# Fitting a minibinder to an FMN-binding regulator

The starting design is an 83-residue minibinder that rests two of its helices against an FMN-binding negative transcriptional regulator from Propionibacteriaceae.

Target sequence, possibly one domain of the protein: MYVPAHFKMPADKAREFVNSRLAGDLVTTGPDGLEATFLPFSVTWHDESCTLKAHLSKVNKQWSHEGQALVIFNGPDLYIPPRWTPQSGSEQDLLRRPQVVPTWNYITVHMRGELLAHEDPEWIKQSLFELSQQHDPSWDFSSISSHKLAKMTRALVGVEIRVSEVIGKAKMSQNRSASDILNLADAIAQAGHGEETQRYLREVSLPHAKAREQAVLDAKDKR

Starting binder sequence: RKLEDFVELLSVFFNEEQRRELASKGTLEEVLDYAADAAIGDGMPEDELEFLAFILKLIGSQALYRMMMLLLERYREKKAERQ

Predicted structure:
């Protein structure tokens, strides 16, 4: 995935995003080409790497696919029409600006690693416990009969992705002026959808743009 | 196919004769009807079917989860009729 410098997610932001999503697409290469399944995952971080775990019915043969796996966590996506970025300012300022064109705001994180299949019932029981705790810690998984759980594990294969590469892209207008980002967030709020995009614009993109603009002002003051 | 996947999942819980019967069904309605009768006949409690549905939801198998919920509904209907 190509990620321009403005849109590259820092490692801590990519981690926060994955921890807030916990569901994504498992992509593998099989005899018939690429295959993908949307799955909930449990995530365990080891410094800058991590382990993803999920479960497949035995009938989904992605668990047997060898080689690298790709897991994709997608966040919000939203079409941004030019009208939500009003062209204000002096005539001279407008002549210096690039034309505003249609675009999309989105977040995506790609995780690559080795896929390992697990058919051991004890591994599957432990990984189901981990999955339940991360997705709903209020649920008492220990109340489940060992006999019932053992029956179900015979129909499942556990999958483990040992992630070696994490690439996050957040294309969320953070390269625009603070004024443009505010106008965009207000336009999204007025449109009545895209709440997650609007929140990211206000909480992440806007402070980033303000800090950049302040640094420019500070440099000018040091004349 | 989604139906064939569901039959294969169910086969884990049934004996050889029941597996052959399940494999012979051509529609979801026939599979649900037979599997519900088989589960009741085997003395499978309702909460075991609810658990299977819960696990399918937990692991994200939406199509299998939906078909298991239909099975649970059919089981409840047939059990009520026998009373």
């Amino acid at each position: 995935m190509y990620v321009p410098a403005h849109f590259k997610m820092p490692a801590d932001k990519a981690r926060e995003f994955v921890n807030s999503r916990l569901a994504g697409d498992l992509v593998t290469t099989g005899p018939d080409g690429l295959e993908a399944t949307f799955l909930p995952f449990s995530v365990t971080w080891h410094d800058e790497s991590c382990t993803l775990k999920a479960h497949l019915s035995k009938v989904n043969k992605q668990w047997s696919h060898e080689g690298q796996a790709l897991v994709i966590f997608n966040g919000p996506d939203l079409y941004i029409p030019p009208r939500w970025t009003p062209q204000s300012g002096s005539e001279q300022d407008l002549l210096r600006r690039p034309q505003v064109v249609p675009t999309w705001n989105y977040i995506t994180v790609h995780m690559r690693g080795e896929l390992l299949a697990h058919e051991d019932p004890e591994w599957i029981k432990q990984s189901l416990f981990e999955l339940s705790q991360q997705h709903d810690p209020s649920w008492d998984f220990s109340s489940i009969s060992s006999h019932k759980l053992a029956k179900m594990t015979r129909a499942l294969v556990g999958v483990e992705i040992r992630v070696s590469e994490v690439i996050g892209k957040a294309k969320m207008s953070q390269n625009r002026s603070a004024s443009d980002i505010l106008n965009l967030a207000d336009a999204i709020a007025q449109a009545g959808h895209g709440e997650e995009t609007q929140r990211y614009l206000r909480e992440v993109s806007l402070p980033h743009a303000k800090a950049r603009e302040q640094a420019v002002l500070d440099a000018k003051d040091k004349r | 196919r989604k139906l064939e996947d569901f039959v294969e999942l169910l086969s884990v819980f049934f004996n050889e004769e029941q597996r052959r019967e399940l494999a012979s069904k051509g529609t979801l309605e026939e599979v649900l009807d037979y599997a519900a009768d088989a589960a009741i006949g085997d003395g499978m409690p309702e909460d075991e079917l609810e658990f299977l549905a819960f696990i399918l939801k937990l692991i994200g198998s939406q199509a299998l989860y939906r078909m298991m919920m239909l099975l649970l509904e059919r089981y409840r209907e047939k059990k009520a009729e026998r009373q």

Binder helix 1 lies against target V59 and the helical stretch from K151 to A155. Binder helix 4 offers acidic side chains to target K148 and K151, then runs a hydrophobic face along target residues including M152, I144, W139 and L131. All structures and outcomes here come from computed predictions, and none was measured.

Each round makes one mutation in the binder and compares the variant with the working design, meaning the best one so far.

## The edges of helices 1 and 4

Problem 1: Would the E48Q variant bind the target less well than the starting design?

Solution: Yes, it is predicted to bind far less well. Binder E48, in helix 4, forms a salt bridge with target K151, and with glutamine there the binder cannot be placed reliably. Glutamine has nearly the shape of glutamate but is neutral, which suggests that the negative charge is what counts.

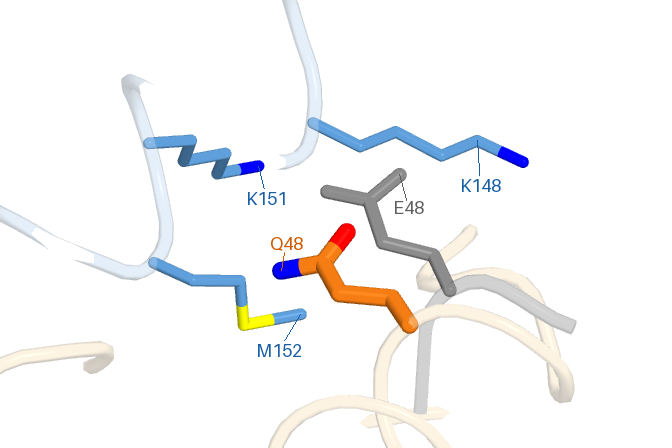
E48Q beside target K148, K151 and M152, with the old side chain in gray, the new one in orange and target residues in blue. Here and below, any dashes link polar atoms that lie close in one sampled model; the text goes by what most predictions agree on, which may be fewer bonds.

Problem 2: What happens to binding in the V12A variant?

Solution: It is predicted to go down. Binder V12, in helix 1, nestles against target R154 and A155, whereas the alanine variant's position on the target is uncertain. Removing valine's branches probably leaves too little side chain to cover that patch.

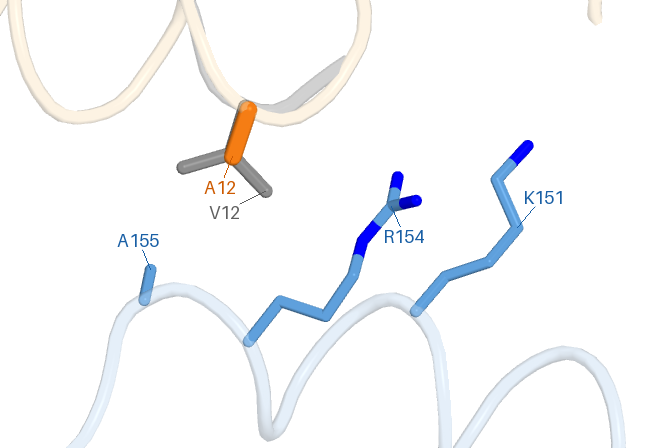
V12A shown with target K151, R154 and A155.

Problem 3: Is the G60L variant worse at binding the target than the working design?

Solution: Yes, it is computed to be much worse. Binder G60, in the loop after helix 4, only grazes target F38 and P40. Leucine yields no dependable model of the complex. There may be no room for its side chain, or the loop may need a backbone shape that glycine adopts most easily.

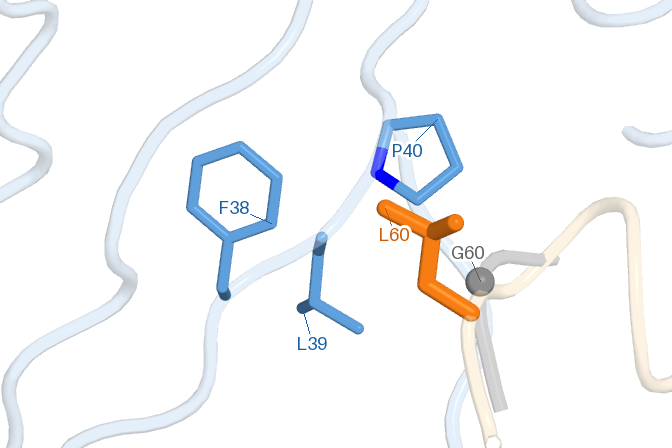
G60L next to target F38, L39 and P40.

Problem 4: Would the D47Q variant hurt the binder's grip on the target?

Solution: Yes, it is expected to weaken binding, so the starting sequence remains the working design. Binder D47, in helix 4, pairs with the positive charge of target K148. The variant's contacts cannot be read with confidence, but a neutral amide cannot make that salt bridge, which plausibly accounts for the loss.

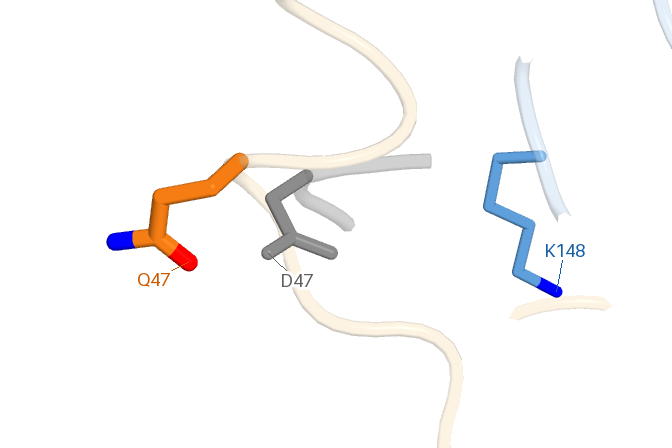
D47Q facing target K148.

## The face of helix 1

Problem 5: Assuming the L9F variant were built, would it beat the working design at binding the target?

Solution: Most likely yes, according to the prediction, and L9F is carried forward. Binder L9 only brushes target A155, while the larger phenylalanine sits firmly against it, apparently filling space that leucine leaves open. Nearby, binder E8 gains a salt bridge with target K61, though this round alone cannot say how much that adds.

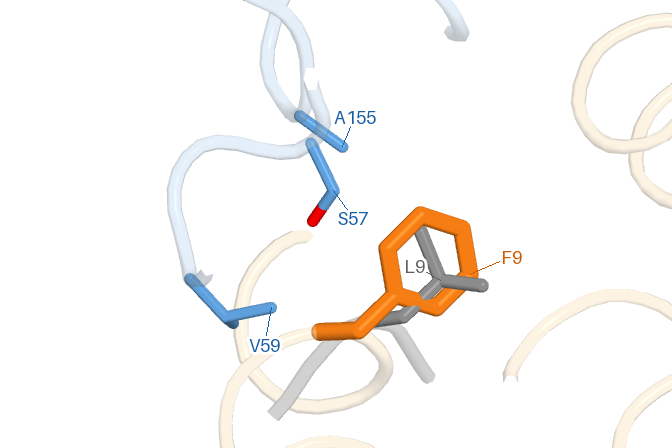
L9F among target S57, V59 and A155.

Problem 6: Would the F9H variant bind the target less well than the working design?

Solution: Yes, predicted binding falls steeply. Binder F9 rests on target A155, but the histidine variant has no clear seat on the target. Histidine keeps a flat ring, yet it is smaller and its nitrogens are costly to bury without hydrogen-bond partners. Being aromatic seems insufficient here.

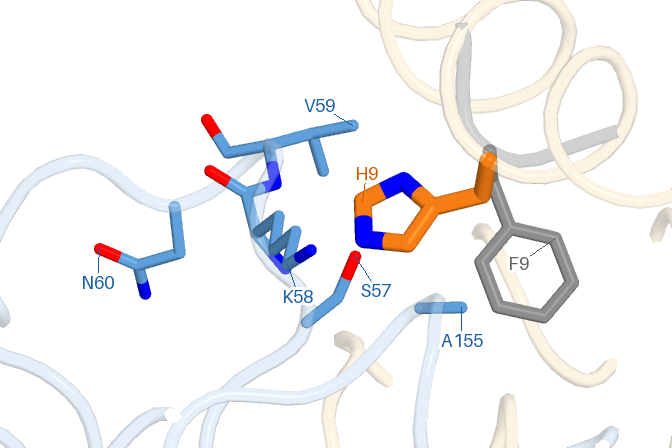
F9H overlaid on the earlier design's pose, near target S57, K58, V59, N60 and A155.

Problem 7: What happens to binding in the D5I variant?

Solution: It is expected to drop, so the aspartate stays. Binder D5 lies against target V59, and isoleucine does too. A hydrophobic side chain might seem the more natural partner for valine, and the unchanged contact does not explain why it fares worse.

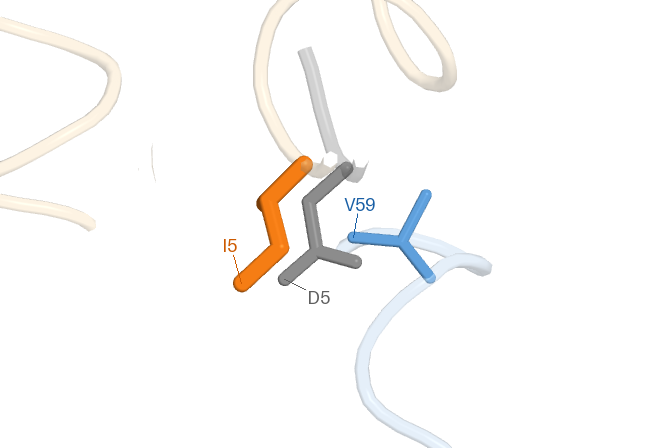
D5I alongside target V59.

## Along helix 4

Problem 8: Is the E48R variant worse at binding the target than the working design?

Solution: Yes, it is predicted to be far worse. Binder E48 both leans on target K151 and forms a salt bridge with it, while arginine leaves the binder's placement in doubt. The mutation would bring two positive charges together. Since neutral glutamine also does badly, loss of the acid is the simplest shared explanation.

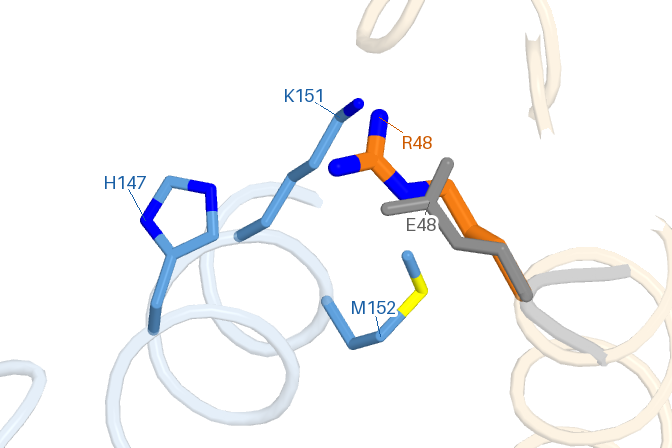
E48R overlaid on the earlier design's pose, with target H147, K151 and M152.

Problem 9: Would the L52I variant hurt the binder's grip on the target?

Solution: No, it is predicted to improve it, and L52I joins L9F in the working design. Both side chains press against target M152. Isoleucine is the same size as leucine but branches closer to the backbone, so it may fit the methionine more snugly, although the contacts show no difference.

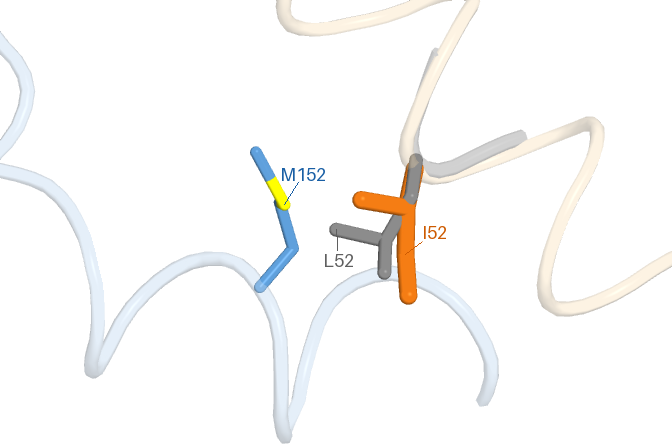
L52I against target M152.

Problem 10: Assuming the L58I variant were built, would it beat the working design at binding the target?

Solution: Probably not; it is computed to fall short. Binder L58 reaches target L131 and S132, whereas isoleucine keeps only L131. The swap that helps at binder position 52 thus hurts here, perhaps because moving the branch inward takes bulk away from the tip, where the side chain meets the target.

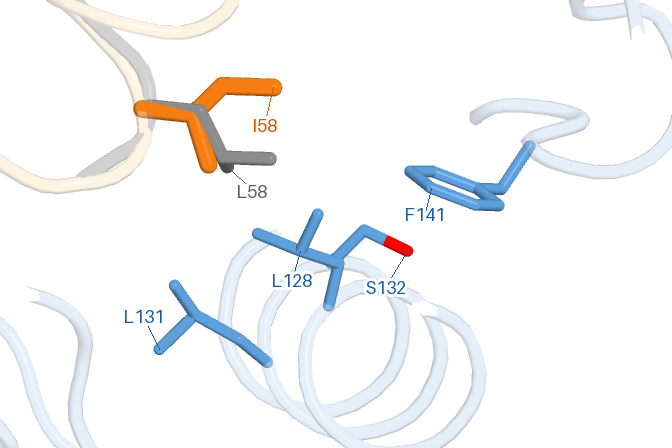
L58I with target L128, L131, S132 and F141.

Problem 11: Would the I55Y variant bind the target less well than the working design?

Solution: Yes, and the predicted loss is large. Binder I55 contacts target M152 from the middle of the helix's hydrophobic face. With tyrosine, no trustworthy arrangement of the two proteins emerges. Its long ring and polar hydroxyl are probably hard to accommodate in these nonpolar surroundings.

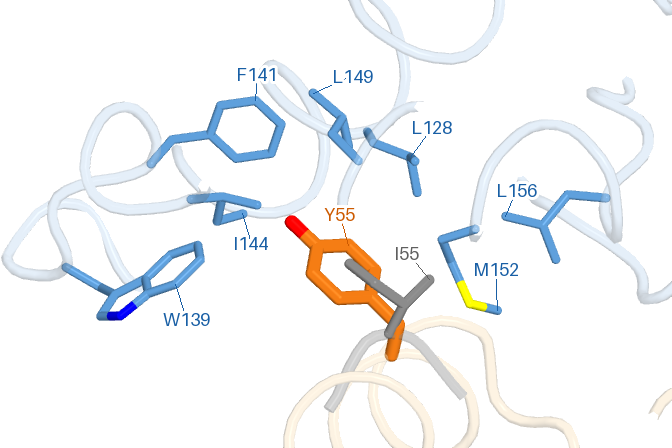
I55Y amid target residues including W139, F141, L149, M152 and L156.

## Helix 1 and the N-terminus

Problem 12: What happens to binding in the E8T variant?

Solution: It is predicted to stay put, and the working design keeps its glutamate. Binder E8 touches target V59 and forms a salt bridge with target K61; threonine retains only the V59 contact. That bridge therefore looks dispensable, which suggests that the gain in round 5 owes more to the phenylalanine itself.

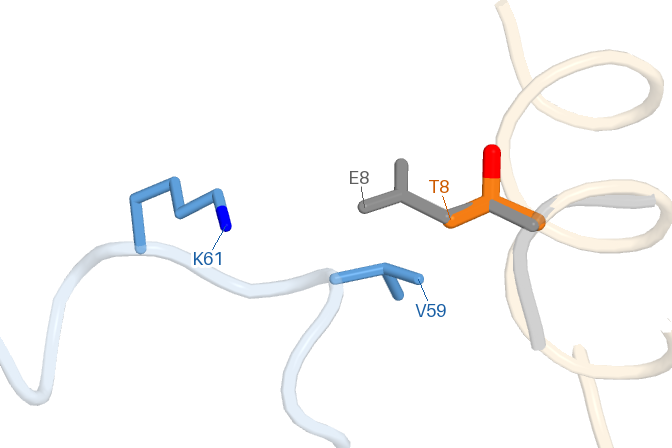
E8T beside target V59 and K61.

Problem 13: Is the R1M variant worse at binding the target than the working design?

Solution: No, it is computed to be better, and R1M is carried forward with L9F and L52I. Neither arginine nor methionine makes lasting contact with the target from the binder's N-terminal loop. The mutation removes a positive charge, but the interface offers no explanation for the gain.

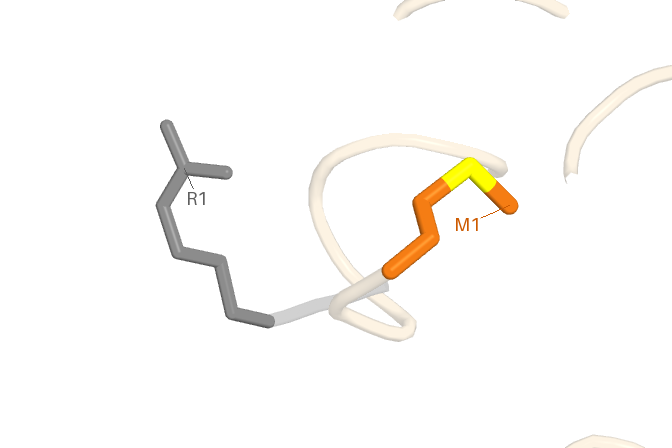
R1M with the old binder overlaid on the new pose and no target residue near enough to draw.

Problem 14: Would the F9V variant hurt the binder's grip on the target?

Solution: Yes, it is expected to weaken binding severely. In the current working design, binder F9 contacts target S57 and M152 as well as A155. The valine variant cannot be positioned with any certainty. Valine is hydrophobic but probably too short to span this site, and it is also less at home in a helix.

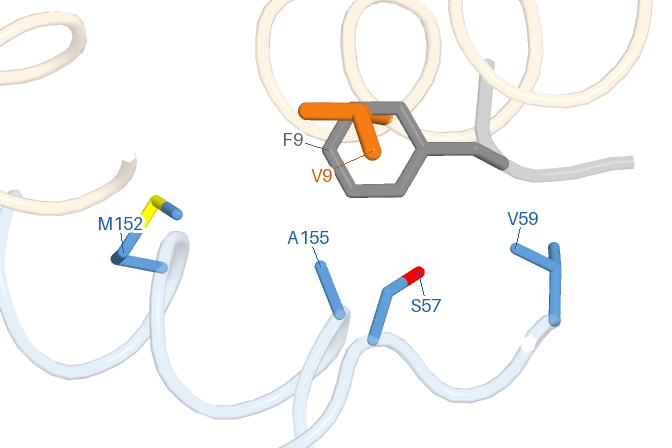
F9V shown with target S57, V59, M152 and A155.

## The tip of helix 4 and its loop

Problem 15: Assuming the L58F variant were built, would it beat the working design at binding the target?

Solution: Probably not; they are predicted to be about even, so leucine stays. Phenylalanine keeps the contacts with target L131 and S132 and adds target L128 and W139, while binder I59 gains a contact with target L156. The site evidently has room for a ring, but touching more of the target brings no clear benefit.

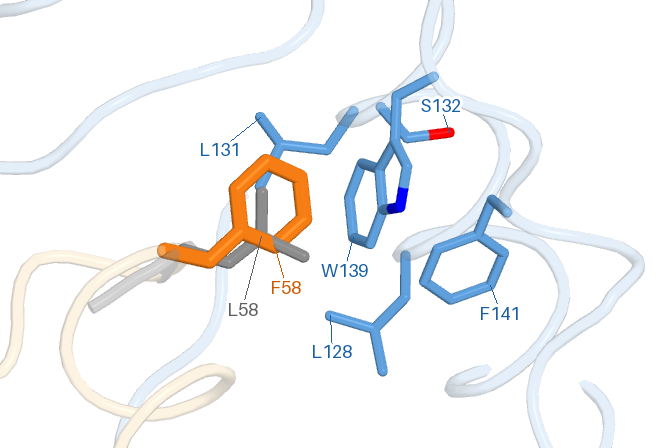
L58F among target L128, L131, S132, W139 and F141.

Problem 16: Would the G60P variant bind the target less well than the working design?

Solution: Yes, modelled binding is much poorer. Binder G60 skims target F38 and P40, and the proline variant gives no reliable picture of the complex. Like leucine, proline adds bulk and restricts the backbone, so either crowding or lost flexibility could explain both results.

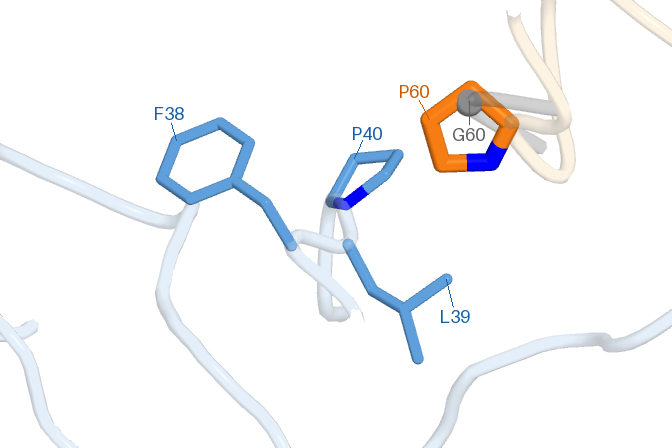
G60P overlaid on the earlier design's pose, next to target F38, L39 and P40.

## The whole interface

The best design overall is R1M/L9F/L52I, which is predicted to bind far better than the starting design.

Its sequence: MKLEDFVEFLSVFFNEEQRRELASKGTLEEVLDYAADAAIGDGMPEDELEFIAFILKLIGSQALYRMMMLLLERYREKKAERQ

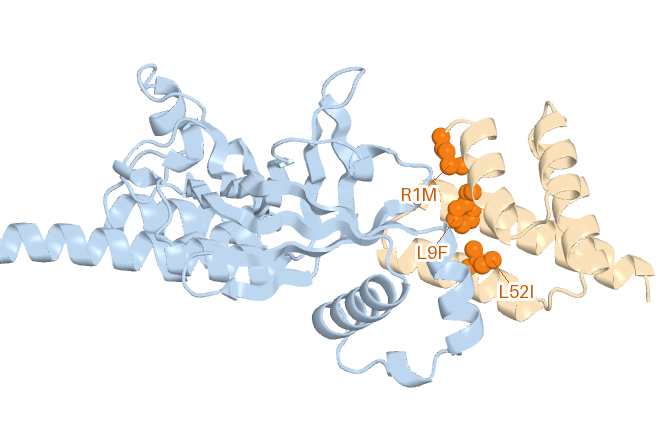
The final complex, with the target in pale blue, the binder in pale orange and the side chains changed by R1M/L9F/L52I as orange spheres.

The predictions favor a binder that gathers well-fitted hydrophobic side chains around target M152 and A155. On binder helix 1, that means a large nonpolar residue at position 9, best of all phenylalanine among those tried, and valine over alanine at 12. On helix 4, it means isoleucine at 52 and 55, with leucine or phenylalanine at 58 to reach target L131 and S132. Binder F13, F51, F54, L56 and I59 complete the surface, though their preferences are untested.

They also favor acids at binder positions 47 and especially 48, opposite target K148 and K151, whereas position 8 tolerates threonine. For unclear reasons, aspartate outdoes isoleucine at binder position 5, and methionine outdoes arginine at 1.

The binder changes to avoid, on these predictions, are neutralizing D47 or E48, reversing the charge at 48, a short or polar side chain at 9, tyrosine at 55, isoleucine at 58, and a bulky or rigid replacement for G60.